Designing a nanobody against a Rhizobium DUF982 protein

The target is a DUF982 domain-containing protein from an unclassified Rhizobium, and the sequence used may be one domain of it. The site is a mostly helical surface where hydrophobic side chains lie among several arginines.

Target sequence: MGSDLWEQPVEVTVDCGDHFKSIRNCRDAIAYMMTSWPGERRASFSFARRIILKAIDGRAKAADAAAAFKAAAIEAGLIK

Starting nanobody: DVQLVESGGGLVQAGGSLRLSCAASGFTSGIYILYWGRQAPGKGREWVSGILNIGGITAYASSVKGRFTISRDNAKNTLYLQMNNLKPEDTALYYCVKEDLRESPDGDVLVSIYYWGQGTQVTVSS

The predicted pose of the binder on its target:
């Protein structure tokens, strides 16, 4: 539980691009997705959410969740 | 059959506090989010705060963080929102939502199924 840190954090926008947040683990990722995701929840969002929630439940690798989150964030234009 | 009933709204002076409750029935197993949304007159719906049923994960909109606290009493199947330091811009109809996250038939994604409460009015006077 305590060793779910991502090898590389994902920097995403908050507050309409005025600030950035470093997403370092699946718990931070799912919280961001619940609160800050702009626009449509496209297929990449839904896929990333699936893998992240599985990783929180111990049924998927943190690295796979990080990759899926980053891909969804890139598609949504949220990457720094 | 999921049913959500909110209570605890009312009129309060700016700077005051209220505690909202959402009594829930018909819970199912699986992954879900219980959350509070709000809708001010003439405005769209705003996500306020939520709690994921796994991992003890809570989240808050930036506009309420530090002032509002979400919690859950599993024994009573009740979701709470403690609202402190209320401001006139917090005036809204507050509603609770259960967002069930279910695997798509092919397993590629999670899809959301929503259950809504009717809402409870919060009015903050200046």
């Amino acid at each position: 539980m305590g060793s779910d840190l991502w090898e590389q954090p994902v920097e995403v926008t908050v507050d309409c691009g005025d600030h950035f947040k470093s997403i370092r683990n699946c718990r931070d990722a799912i919280a961001y997705m619940m609160t800050s995701w702009p626009g449509e929840r496209r297929a990449s969002f839904s896929f990333a959410r699936r893998i992240i929630l599985k990783a929180i439940d111990g049924r998927a690798k943190a690295a796979d969740a990080a990759a899926a989150f980053k891909a969804a964030a890139i598609e949504a234009g949220l990457i720094k | 059959d999921v049913q959500l009933v909110e209570s605890g709204g009312g009129l309060v002076q700016a700077g005051g506090s209220l505690r909202l409750s959402c009594a829930a029935s018909g819970f199912t197993s699986g992954i879900y989010i219980l959350y509070w949304g709000r809708q001010a007159p003439g405005k769209g719906r705003e996500w306020v705060s939520g709690i994921l049923n796994i991992g003890g994960i809570t989240a808050y909109a930036s506009s309420v963080k530090g002032r509002f606290t979400i919690s859950r009493d599993n024994a009573k199947n009740t979701l709470y929102l403690q609202m402190n330091n209320l401001k006139p811009e917090d005036t809204a109809l507050y509603y609770c939502v259960k967002e069930d996250l279910r695997e798509s038939p092919d397993g590629d994604v999670l899809v959301s199924i929503y259950y809504w409460g009717q809402g409870t009015q919060v009015t903050v006077s200046s």

Numbering is sequential along each chain rather than following an antibody scheme. All structures and binding effects are computed, and experiments would be needed to confirm them. Each step makes substitutions in the nanobody and is compared with the parent sequence, the best design so far.

The first step is I57N + T58I + L101F + G107E. Ile57 rests on the target's Arg27 and Ile30, Thr58 grazes its Ala31, Leu101 lies against its Arg49, and the Gly107 backbone hydrogen-bonds to its Arg50. The set is predicted to diminish binding sharply, and no reliable pose emerges. Lost hydrophobic contact at position 57 is one possible cause.

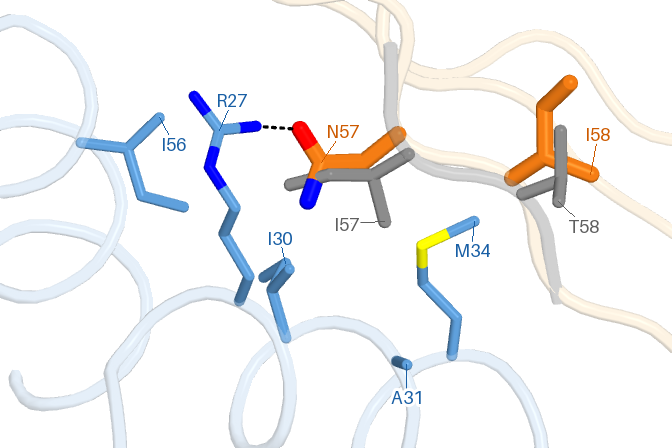
I57N + T58I near target Arg27, Ile30 and Ala31, with old side chains gray, new ones orange and target residues blue. In every panel, a dashed line is a polar contact in that particular model; the text counts only contacts that most of the models share.

Next comes E103D + S104G + L110F + Y114K. Glu103 forms a salt bridge with target Arg50, against which Leu110 packs; Ser104 has no steady partner, and Tyr114 hydrogen-bonds to target Arg41. Predicted binding is essentially unchanged, so the parent stays. Asp103 and Phe110 preserve the old contacts, but Lys114 puts a positive charge near target Arg41, and Ser112 loses its hydrogen bond to target Arg49.

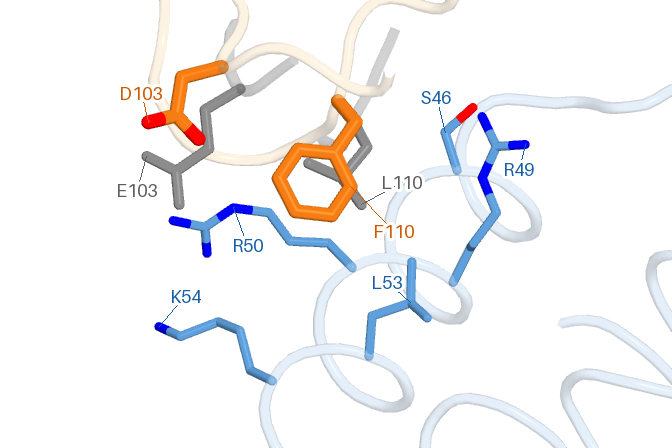
L110F + E103D near target Arg49, Arg50 and Leu53.

G55W + I57Y + L110Y + Y114W places aromatic rings at four positions. Gly55 and Ile57 meet target Arg27, the glycine through a backbone hydrogen bond, while Leu110 and Tyr114 meet target Arg50 and Arg41. A large drop in binding is predicted, with no dependable placement of the nanobody. The added bulk may crowd CDR2.

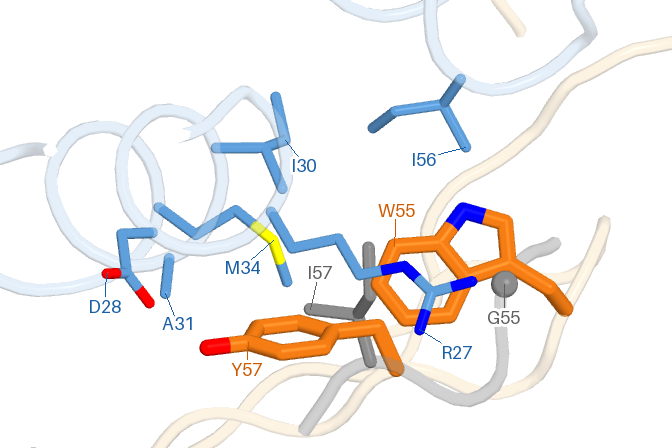
I57Y + G55W near target Arg27, Ile30 and Ile56.

In I54R + G55R + D108P + S112P, Ile54 starts against target Ile56 and Gly55 bonded to target Arg27. Asp108 brushes target Phe47 and Arg50, and Ser112 hydrogen-bonds to target Arg49. These substitutions are predicted to diminish binding greatly and leave the pose uncertain. The new arginines could be repelled by target Arg27, and the prolines could distort CDR3.

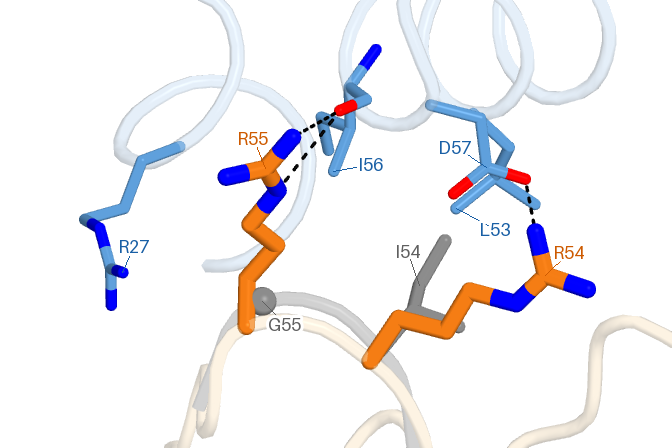
G55R + I54R near target Arg27 and Ile56.

The fifth step is I31Y + L101F + L110F + Y114F, at residues that contact the target's Leu53, Arg49, Arg50 and Arg41, respectively. It is predicted to boost binding greatly and becomes the parent sequence. Tyr31 lies on target Leu53, Lys54 and Asp57, hydrogen-bonding to the aspartate, and both Phe101 and Phe110 extend onto target Leu53. Phe114 has no steady contact, and Glu99 loses its salt bridge to target Arg41. Fuller burial of the target's leucine plausibly outweighs these losses, though no single substitution can take the credit.

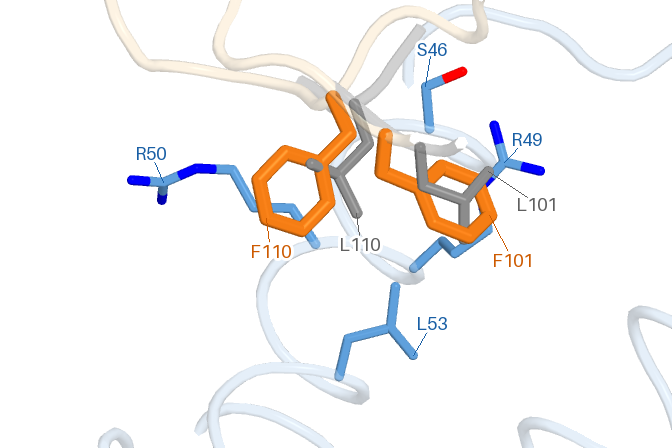
L110F + L101F near target Arg49, Arg50 and Leu53.

I33V + A59Q + F101L + D108Q follows. Ile33 sits on target Met34, Ala59 on target Ala31, and Phe101 on target Arg49 and Leu53, while Asp108 lightly meets target Phe47 and Arg50. The combination is predicted to diminish binding severely, and no trustworthy complex results. Glutamine may be too large for the space that Ala59 fills.

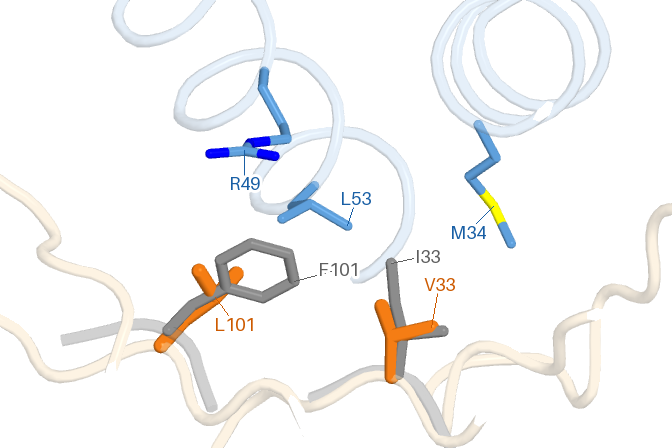
F101L + I33V, laid onto the parent's pose, near target Met34, Arg49 and Leu53.

Y31L + L52G + G107D + V109L alters Tyr31 and Leu52, both on target Leu53, along with Gly107, bonded to target Arg50, and Val109, on target Ser46 and Phe47. Predicted binding falls steeply, without a settled pose. Removing the Leu52 side chain could leave a hydrophobic gap.

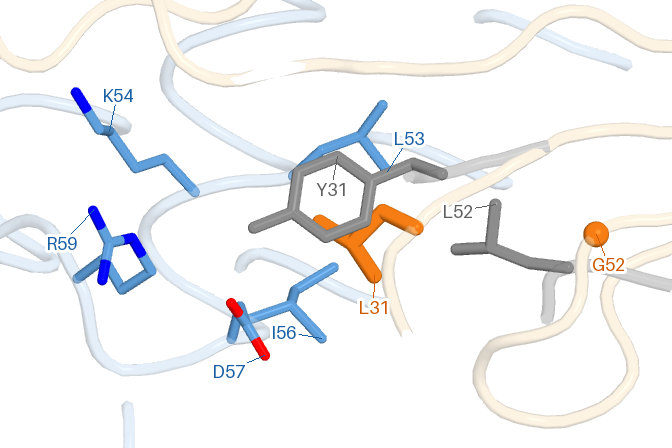
Y31L + L52G near target Leu53, Lys54 and Asp57.

The eighth step, Y31R + I54V + V109L + F110Y, replaces Tyr31 on target Leu53, Lys54 and Asp57, Ile54 on target Ile56 and Asp57, Val109 on target Ser46 and Phe47, and Phe110 on target Arg50 and Leu53. It is predicted to diminish binding markedly. With no reliable pose, contacts cannot identify the cause.

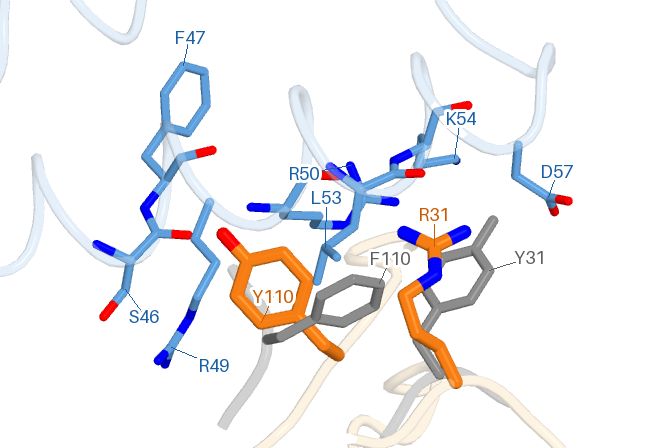
F110Y + Y31R, laid onto the parent's pose, near target Arg50, Leu53 and Asp57.

I33Y changes only the isoleucine lying on target Met34. Binding is predicted to diminish greatly. Tyr33 still reaches the methionine, but Trp47 loses it and Ala59 leaves target Ala31. Although Leu52 and Ile54 find new contacts, the ring probably disturbs a close fit among its neighbours.

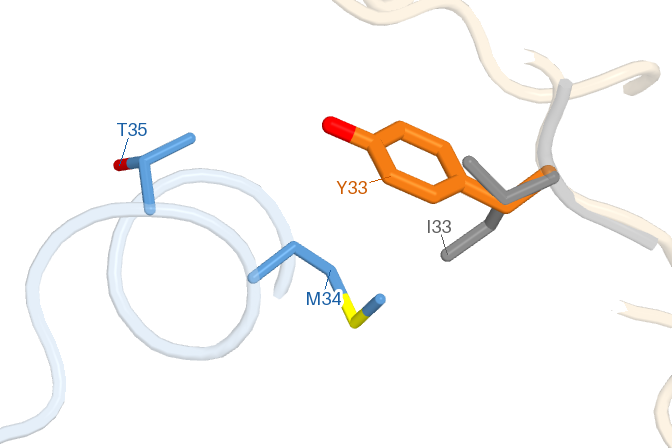
I33Y near target Met34 and Thr35.

Y31I + G56E + F101L restores two starting residues, removing the rings that cover target Leu53 from positions 31 and 101, and replaces a glycine that skims target Arg27. This step is predicted to boost binding and is carried forward. All three new residues touch the target only lightly. Elsewhere, Tyr35 and Leu52 gain target Met34 as Trp47 leaves it, and Leu52 also reaches target Ile30. The benefit may come from this repacking or from attraction between Glu56 and target Arg27, although no salt bridge appears. The two rings are evidently dispensable here.

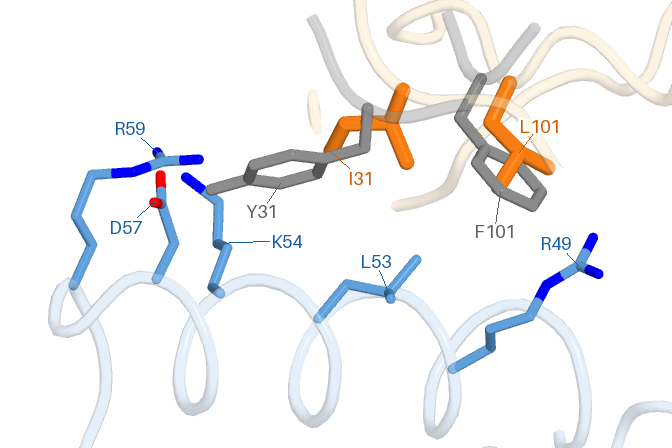
Y31I + F101L near target Arg49, Leu53 and Asp57.

In G50F + L52M + G55D + D108Q, Gly50 begins just touching target Met34 and Thr35, and Leu52 spans target Ile30, Met34 and Leu53. Gly55 bonds to target Arg27, and Asp108 grazes target Phe47 and Arg50. The variant is predicted to diminish binding strongly and cannot be placed with confidence. A ring at position 50 may simply lack room.

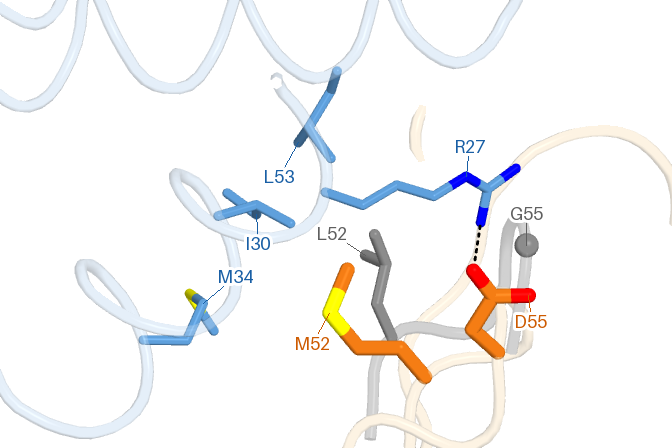
L52M + G55D near target Arg27, Ile30, Met34 and Leu53.

L52D + I54M + L101D + E103Q again changes Leu52, together with Ile54 on target Ile56, Leu101 near target Arg49 and Leu53, and Glu103, paired with target Arg50. A large loss of binding is predicted, and the pose is unresolved. Burying aspartate against hydrophobic residues is likely costly, and glutamine cannot form the salt bridge.

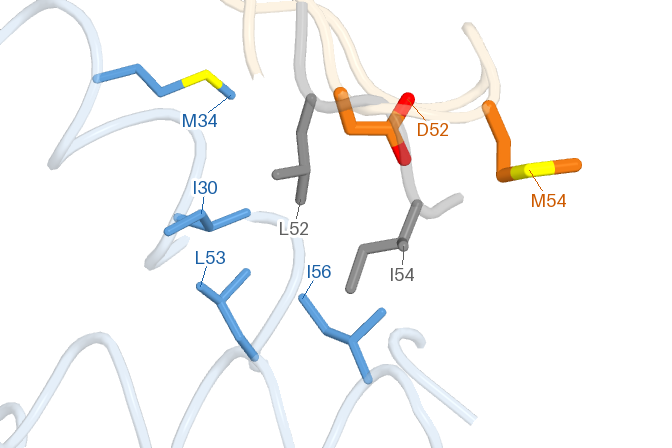
L52D + I54M, laid onto the parent's pose, near target Ile30, Met34, Leu53 and Ile56.

E99Y + G107E + D108W acts on CDR3, where Glu99 again bridges target Arg41 and Arg49, and Gly107 and Asp108 lie by target Arg50. Together they are predicted to diminish binding heavily, leaving no credible pose. Removing the carboxylate between two arginines is a plausible contributor.

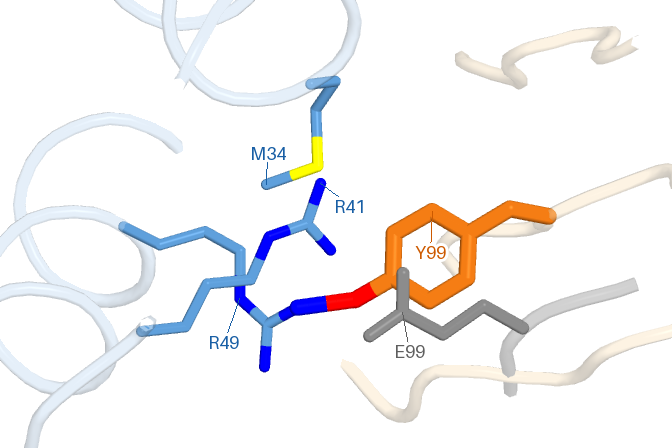
E99Y near target Met34, Arg41 and Arg49.

Y35F removes just the hydroxyl from a tyrosine resting on target Met34. It is predicted to diminish binding greatly. Phe35 has no steady contact, Leu52 loses the methionine as Trp47 regains it, and Ala59 and Tyr60 lose target Thr35. The hydroxyl may help hold the ring, and thus its neighbours, in position.

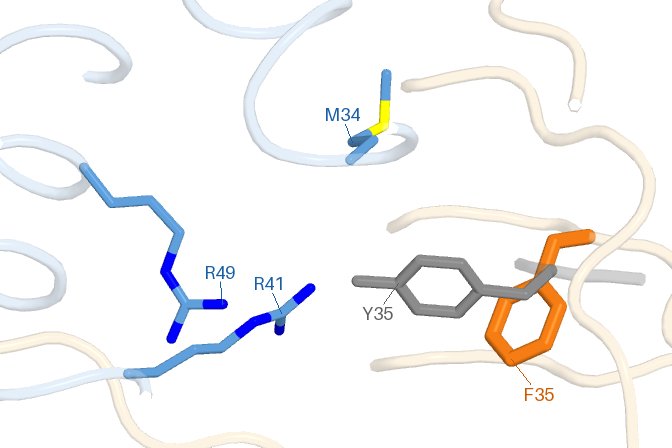
Y35F near target Met34, Arg41 and Arg49.

D108P replaces the aspartate at the edge of target Phe47 and Arg50. Predicted binding drops sharply. Pro108 packs against the phenylalanine and Glu103 gains a salt bridge to target Lys54, but Tyr60 and Ser62 lose hydrogen bonds to target Thr35 and Asp15. Stiffening the loop, or removing its charge, may unsettle the wider interface.

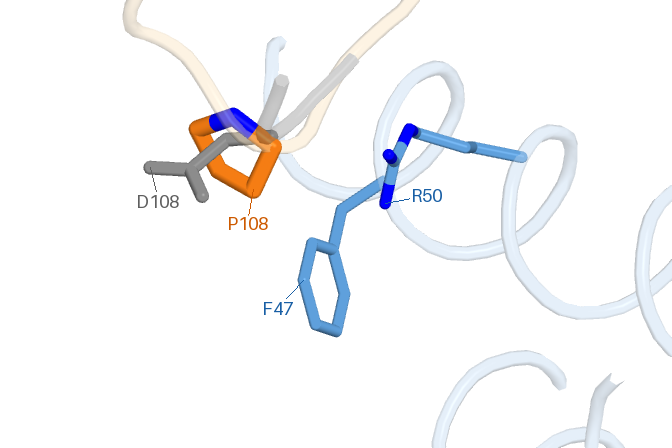
D108P near target Phe47 and Arg50.

T58G strips the side chain from a residue in slight contact with target Ala31 and Met34. This is predicted to diminish binding substantially. Gly58 makes no steady contact and the pose shifts, separating Tyr35, Leu52 and Gly55 from target Met34, Leu53 and Arg27, respectively. Threonine probably supports the shape of CDR2.

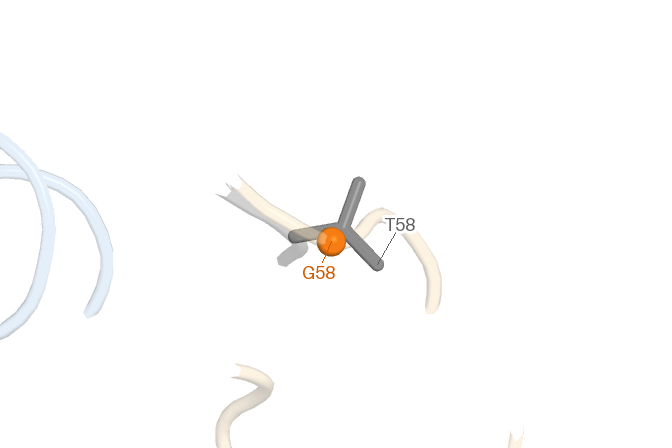
T58G, with the old nanobody laid onto the new pose and no target residue close enough to be drawn.

L101I moves the branch point of a side chain only loosely touching target Arg49 and Leu53. The substitution is predicted to boost binding and joins the parent sequence. Ile101 now packs on target Leu53, as does Ile31. Glu103 switches from target Arg50 to Arg59, the Gly107 backbone bonds to target Lys54, and Val109 leaves target Ser46 and Phe47. Isoleucine's shape seems to fit the target's leucine better while reseating CDR3.

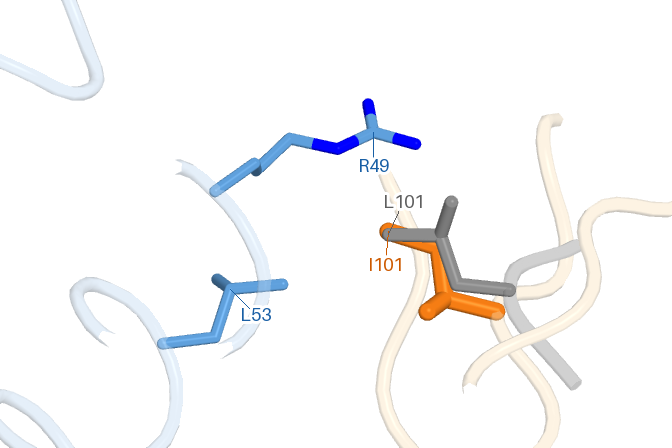
L101I near target Arg49 and Leu53.

I57Q puts an amide where isoleucine covers the target's Arg27, Ile30 and Ile56. Binding is predicted to diminish greatly. Gln57 instead hydrogen-bonds to target Lys21 and rests on target Ala31, and the pose shifts, pulling Tyr35 and Leu52 off target Met34. The new polar contact apparently cannot replace a hydrophobic anchor.

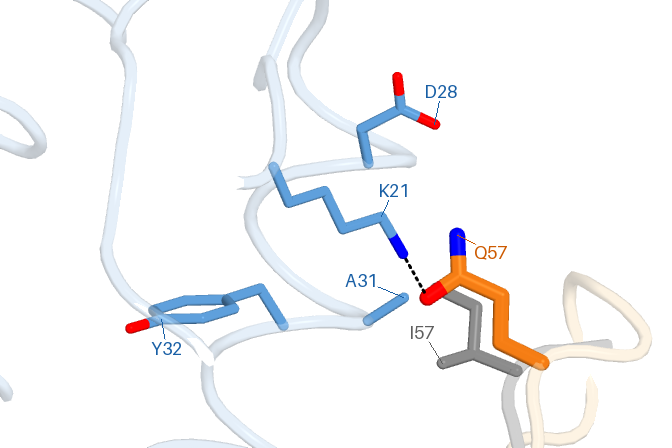
I57Q, with the old nanobody laid onto the new pose, near target Lys21 and Ala31.

I31L + E103R + D108E + S112E changes Ile31 on target Leu53, Glu103 paired with target Arg59, Asp108 with its backbone bond to target Arg50, and Ser112, bonded to target Arg49. The set is predicted to diminish binding severely, with no reliable pose. Reversing the charge at position 103 probably turns attraction into repulsion.

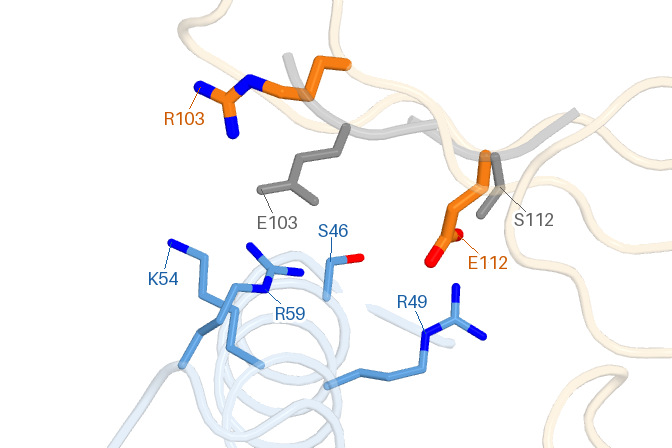
E103R + S112E, laid onto the parent's pose, near target Arg49, Lys54 and Arg59.

The best design overall carries G56E + L101I + L110F + Y114F. It has a confidently modelled interface and is predicted to bind far better than the starting nanobody.

Final nanobody: DVQLVESGGGLVQAGGSLRLSCAASGFTSGIYILYWGRQAPGKGREWVSGILNIGEITAYASSVKGRFTISRDNAKNTLYLQMNNLKPEDTALYYCVKEDIRESPDGDVFVSIFYWGQGTQVTVSS

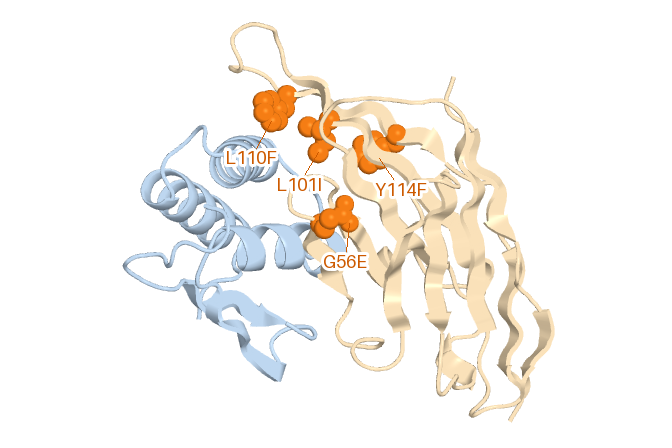
The whole final complex, with the target pale blue, the nanobody pale orange and side chains that differ from the start as orange spheres.

The predictions favor close hydrophobic cover of the target's Ile30, Met34, Leu53 and Ile56. The nanobody's Leu52 spans the first three, Ile57 and Ile54 meet target Ile56, and Ile31, Ile101 and Phe110 surround target Leu53. Single substitutions give the clearest guidance: isoleucine is preferred to leucine at 101, to tyrosine at 33 and to glutamine at 57. Position 35 favors tyrosine, which in the final model both covers target Met34 and hydrogen-bonds to target Arg41.

Around this core, the predictions favor acidic and hydrogen-bonding partners for the target's basic residues. Glu99 pairs with target Arg41 and Arg49, Glu103 with target Arg59, and Ser112 with target Arg49, while the backbones of Gly55, Gly107 and Asp108 bond to target Arg27, Lys54 and Arg50. Glycine at 58 and proline at 108 are best avoided, even though the original residues touched the target only lightly when replaced. Added positive charge, charged residues in the hydrophobic core and replacement of Gly55 or Gly107 also look unfavorable, though that evidence comes only from combined substitutions.